Side-chain changes in a minibinder designed against the prefoldin alpha subunit

The target is the alpha subunit of prefoldin from Blastocladiales, or possibly one domain of it.

Target sequence: MAEAAFQKMLEEIQAKSSEYNRQLVQVRTQIQLKERERKVSEIQIRELEAAGTKTNTFVSVGKMFLQMPQPTIVNQLQMKVASLADDVAVLTKKQAYLVKSVADCQSALNEAIKQMQSA

Starting binder sequence: MSEHQRAMIGIMRKLLLMLLANPNAKATPAEIREMIDRADRVYASGDVEAYKRFKNDIVNFLLAQ

Every structure and effect reported here comes from a computed prediction of the interface, not from measurement.

The first step changes binder methionine 18 to isoleucine and proline 23 to glutamine, which would seem to leave predicted affinity lower than that of the template, meaning the best design so far. Met18, in the binder's first helix, originally rests against target Gln14, while Pro23, in a loop, has no steady partner. The variant cannot be placed reliably, so contacts do not explain the loss. The starting design remains the template.

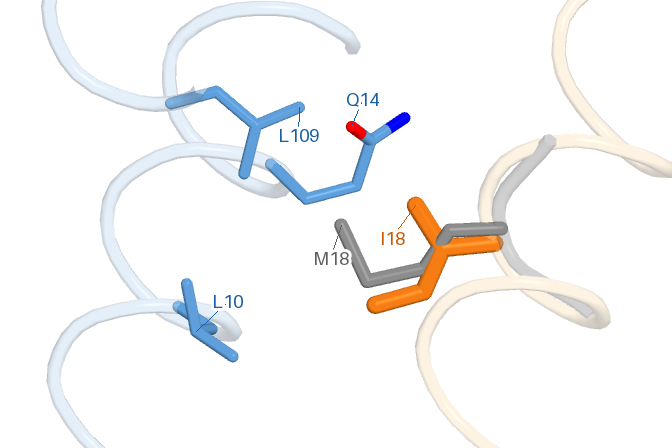
Methionine 18 to isoleucine, with the old side chain in gray, the new one in orange, and target Leu10, Gln14 and Leu109 in blue. These views use one predicted model apiece and draw its polar contacts as dashes; the text counts only contacts that most of the models share.

Changing isoleucine 11 to leucine and methionine 12 to leucine gives a complex predicted to be far looser than the template's. Binder Ile11 lies against target Glu3, Phe6 and Gln7, and binder Met12 against target Met116. The variant's position is uncertain, but since both mutations preserve hydrophobicity, shape may matter at one or both sites.

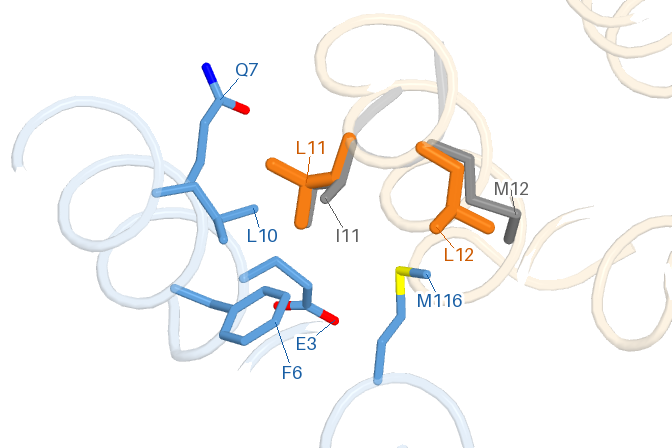
Leucines at positions 11 and 12, overlaid on the template's pose beside target Glu3, Phe6, Gln7 and Met116.

With methionine 12 to histidine, methionine 18 to isoleucine and proline 23 to glutamine, the binder is expected to associate far less readily than the template. No dependable arrangement emerges. The latter two mutations cost less without the first, suggesting that in this background histidine is a poor substitute for the methionine that touches target Met116.

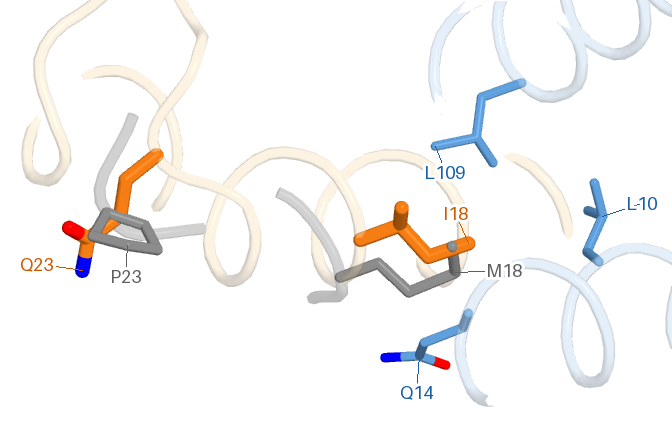
Methionine 18 to isoleucine and proline 23 to glutamine, with target Leu10, Gln14 and Leu109.

It would seem that leucine 63 to alanine leaves predicted affinity much lower. In the binder's third helix, Leu63 meets target Asn110, Ile113 and Lys114. Alanine's methyl group is probably too short to cover this patch, although the variant's own contacts are unresolved.

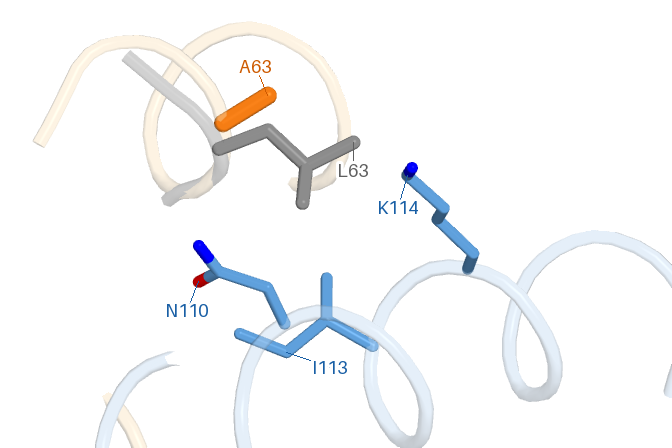
Leucine 63 to alanine, overlaid on the template's pose beside target Asn110, Ile113 and Lys114.

The next step pairs alanine 7 to valine with methionine 18 to isoleucine, and modelled binding is far looser than the template's. The original residues touch target Glu3 and Gln14, respectively. Both replacements branch close to the backbone, which helices generally accommodate less well, but without a trustworthy structure the cause stays open.

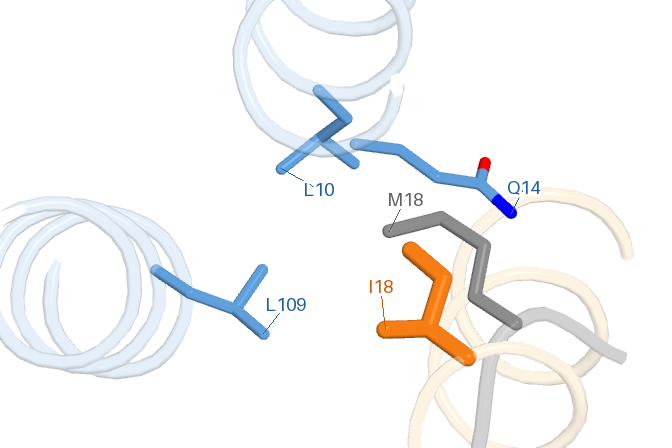
Methionine 18 to isoleucine, near target Leu10, Gln14 and Leu109.

A variant combining leucine 15 to alanine, methionine 18 to isoleucine and proline 23 to glutamine is predicted to associate far more readily, and it becomes the template. Where binder Leu15 touched target Leu10 and Met116, Ala15 touches target Leu109. Binder Ile18 retains the contact with target Gln14 and adds Leu10, Ile13 and Leu109. In the loop, binder Gln23 forms a backbone hydrogen bond to target Asn21 and lies against Asn21, Leu24 and Val25. Binder Ile11 also reaches target Met116, and binder Lys14 gains a contact with target Leu10 and a hydrogen bond to Gln14.

Only the alanine separates this variant from that of the first step, so it is decisive in this combination. A plausible reading is that a smaller side chain lets the first helix settle against the target and bring its neighbours into contact.

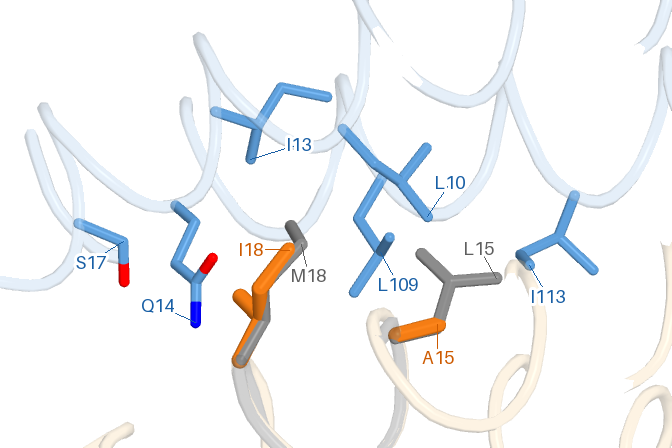
Leucine 15 to alanine and methionine 18 to isoleucine, with the earlier binder overlaid on the variant's pose, near target Leu10, Ile13, Gln14 and Leu109.

Together, isoleucine 11 to glutamate, lysine 14 to leucine and alanine 15 to asparagine appear to leave computed affinity far below the new template's. The variant has no well-defined placement. Polar groups replace side chains that faced target Phe6, Met116 and Leu109, and leucine cannot make the lysine's hydrogen bond to target Gln14. Any of these could contribute.

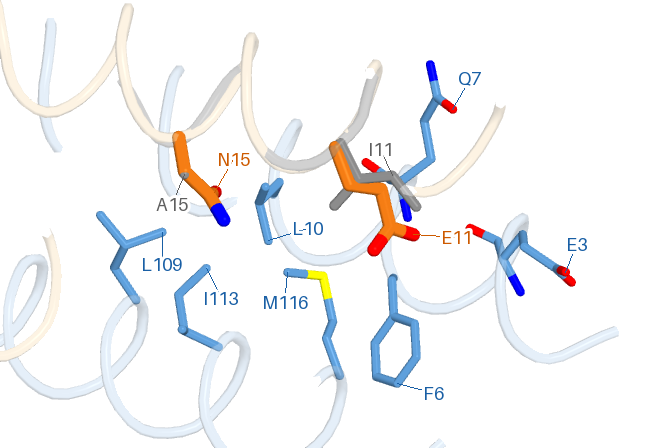
Isoleucine 11 to glutamate and alanine 15 to asparagine, overlaid on the template's pose near target Glu3, Phe6, Leu109 and Met116.

For alanine 15 to glycine, glutamine 23 to arginine and leucine 62 to methionine, the prediction is a much looser complex. In the template, these positions meet target Leu109, the patch around Asn21, and Ile113, respectively. Glycine may destabilize the helix, and arginine may suit its patch poorly, but the new contacts are unknown and the effects cannot be separated.

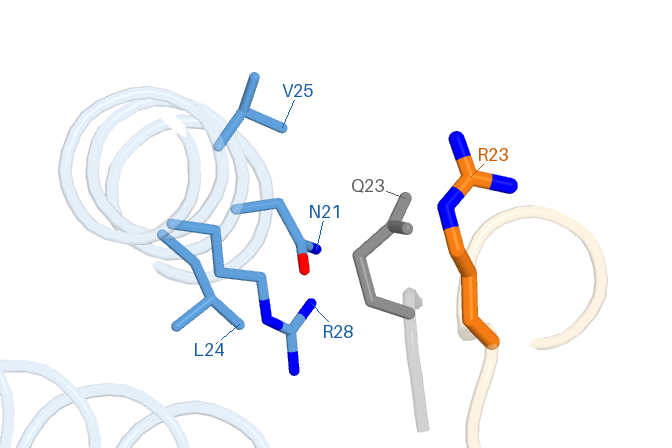
Glutamine 23 to arginine, with target Asn21, Leu24, Val25 and Arg28.

Carrying histidine 4 to asparagine and alanine 15 to tyrosine, the binder is modelled as associating far less readily than the template. Binder His4 had hydrogen-bonded to target Glu3, and binder Ala15 sat against target Leu109. No clear binding mode results. Crowding by tyrosine would fit the earlier advantage of alanine over leucine, though the histidine may also be missed.

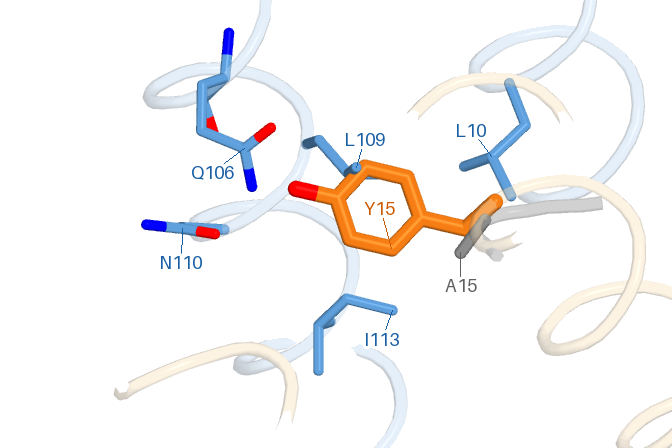
Alanine 15 to tyrosine, overlaid on the template's pose among target Leu10, Leu109 and Ile113.

It would seem that leucine 63 to phenylalanine leaves predicted affinity much lower. Binder Leu63 lies against target Asn110 and Lys114 in this template, whereas the variant cannot be positioned with confidence. The larger, rigid ring may be hard to accommodate alongside the binder's present side chains.

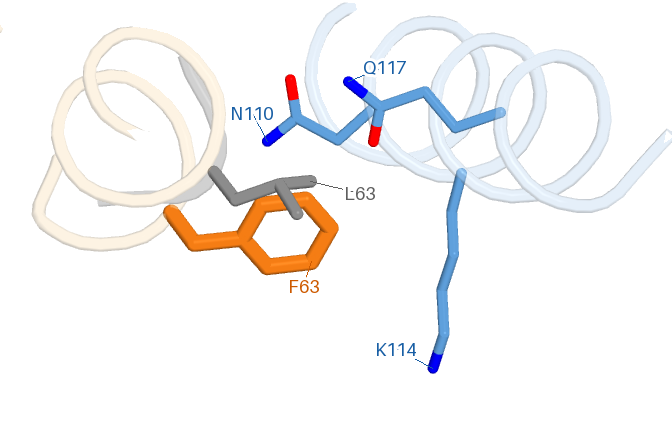
Leucine 63 to phenylalanine, with target Asn110, Lys114 and Gln117.

Leucine 62 to methionine, made alone, is predicted to bind more tightly and is carried forward. Binder Leu62 touched target Ile113, and Met62 keeps that contact while extending to target Leu109. Its longer, flexible chain seems to follow this hydrophobic surface better. The earlier loss in a variant containing Met62 therefore probably arose from the accompanying glycine, the arginine or the combination.

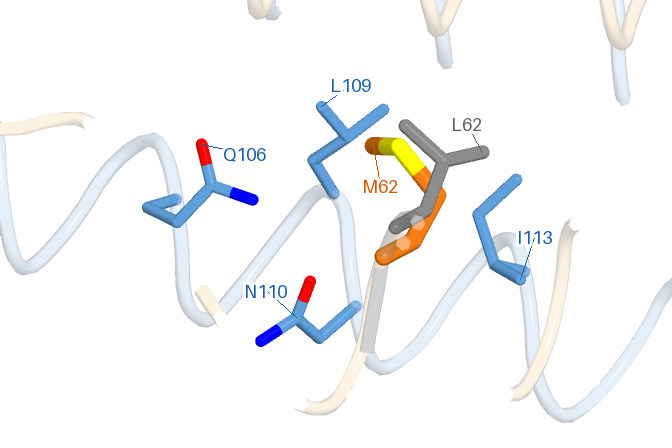
Leucine 62 to methionine, with target Gln106, Leu109, Asn110 and Ile113.

The lysine 55 to valine variant is expected to associate far less readily than the template. From the binder's third helix, Lys55 rests on target Gln117 and hydrogen-bonds to the backbone of Gln117 and Ala119. Valine only grazes Gln117, and its short side chain has no hydrogen-bond donor, which likely accounts for the loss. Binder Gln23 also loses touch with target Leu24.

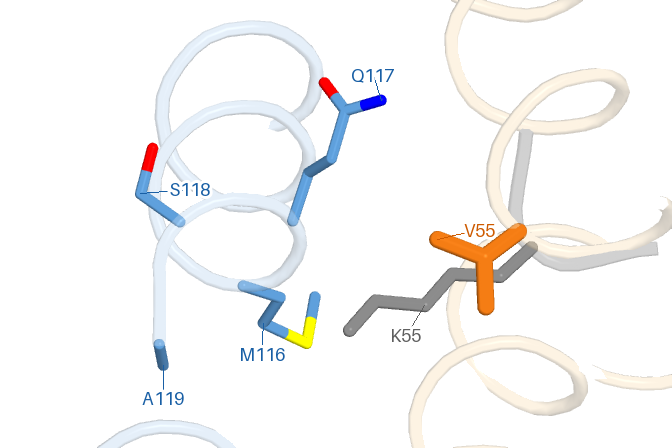
Lysine 55 to valine, with target Met116, Gln117, Ser118 and Ala119.

Lysine 14 to glutamate appears to leave computed affinity much lower. Binder Lys14 runs along target Gln7 and Leu10 and hydrogen-bonds to Gln14, whereas glutamate makes only a glancing contact with Leu10. Repulsion from nearby target Glu11 is a reasonable explanation. The disturbance spreads, with binder Met12 parting from target Met116 and binder Gln23 from target Asn21.

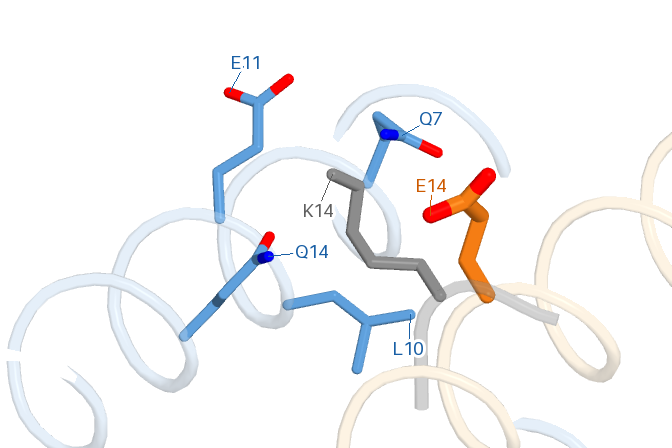
Lysine 14 to glutamate, with target Gln7, Leu10, Glu11 and Gln14.

With leucine 63 to proline, the modelled complex is far looser than the template's. Leucine's packing against target Asn110 and Lys114 gives way to marginal contact with Gln106 and Asn110. Proline lacks a backbone amide hydrogen and may distort the end of the helix. New contacts appear, including a salt bridge from binder Lys14 to target Glu11, but the hydrogen bonds to target Gln14 and Asn21 are lost.

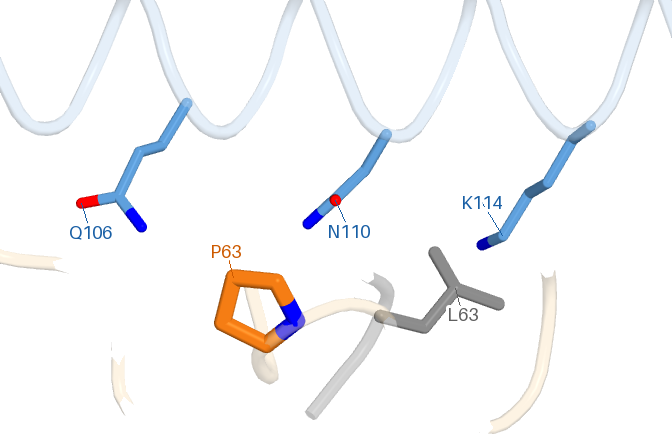
Leucine 63 to proline, with target Gln106, Asn110 and Lys114.

After the mutation of isoleucine 11 to threonine, the binder is predicted to associate much less readily. Binder Ile11 sits among target Glu3, Phe6 and Met116, while threonine's contacts cannot be established. Threonine keeps the branching but is smaller and polar, so this site seems to need hydrophobic bulk as well as shape.

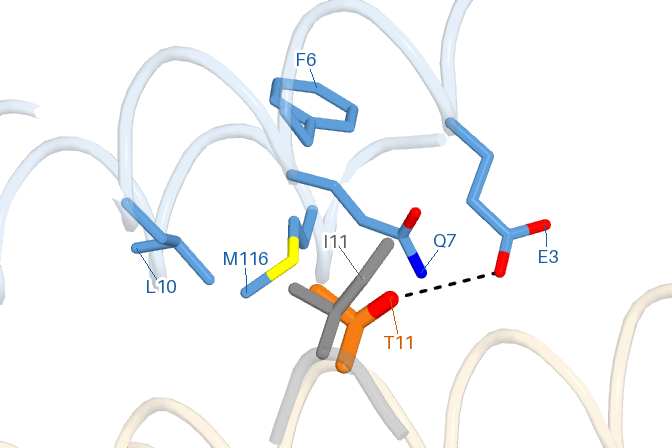
Isoleucine 11 to threonine, with target Glu3, Phe6, Gln7, Leu10 and Met116.

It would seem that glutamine 23 to leucine leaves predicted affinity lower. Binder Gln23 lies across target Asn21, Leu24 and Val25, but leucine merely brushes Asn21 and Val25, and the backbone hydrogen bond disappears. Binder Met12 also loses target Met116. Glutamine may favor a loop position that hydrophobicity alone does not secure.

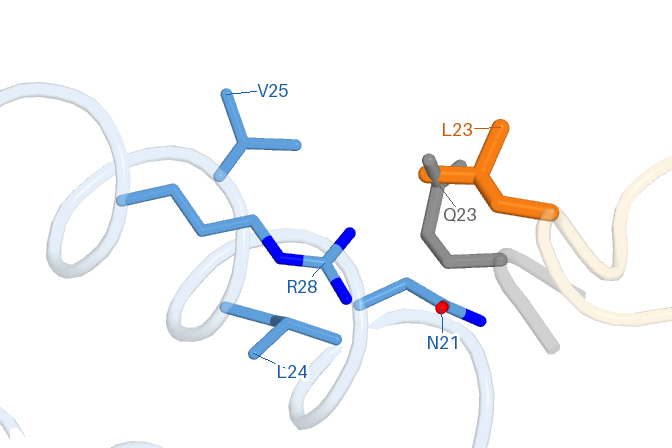
Glutamine 23 to leucine, with target Asn21, Leu24, Val25 and Arg28.

Pairing methionine 12 to histidine with leucine 63 to phenylalanine gives tighter predicted binding, and both mutations are kept. Binder His12 preserves the contact with target Met116 and adds a hydrogen bond to Gln117, while binder Phe63 meets target Asn110 and Lys114, as leucine did. Binder Ala15 regains contact with target Leu109, and binder Lys55 loses its bond to the backbone of target Ala119.

Each mutation previously appeared in a much poorer variant. Neither is tested alone on this template, so the gain may depend on their pairing or on surrounding residues such as binder Met62.

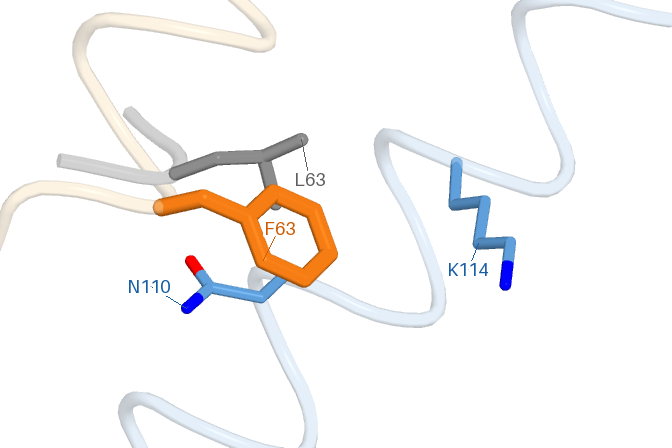
Leucine 63 to phenylalanine, with target Asn110 and Lys114.

This design is the best overall, with a confidently modelled interface and predicted binding far better than at the start. It carries His12, Ala15, Ile18, Gln23, Met62 and Phe63.

Final binder sequence: MSEHQRAMIGIHRKALLILLANQNAKATPAEIREMIDRADRVYASGDVEAYKRFKNDIVNFMFAQ

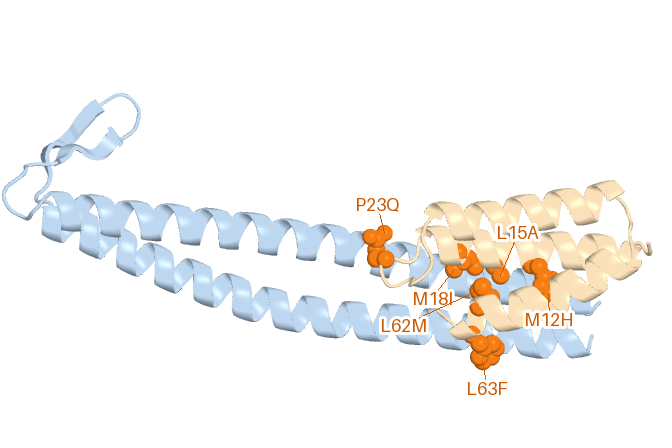
The whole final complex, with the target in pale blue, the binder in pale orange and the side chains that differ from the start as orange spheres.

The predictions favor a binder that covers the hydrophobic surface formed by target Phe6, Leu10, Leu109, Ile113 and Met116 with carefully sized side chains. On the binder's first helix, this means isoleucine at position 11 and a small alanine at 15, accompanied by isoleucine at 18. On the third helix, it means flexible methionine at 62 and a substantial hydrophobic residue at 63, where phenylalanine is favored only in the design that also has His12 and Met62.

Around this core, the predictions favor polar side chains with specific partners: binder Lys14 with target Gln14, binder Gln23 with target Asn21, and binder His12 and Lys55 with target Gln117. They disfavor polarity at binder position 11, negative charge at 14, leucine at 23, valine at 55, and alanine or proline at 63. Bulk at 15 also seems best avoided, as do glycine and asparagine there, although that evidence comes largely from combined mutations.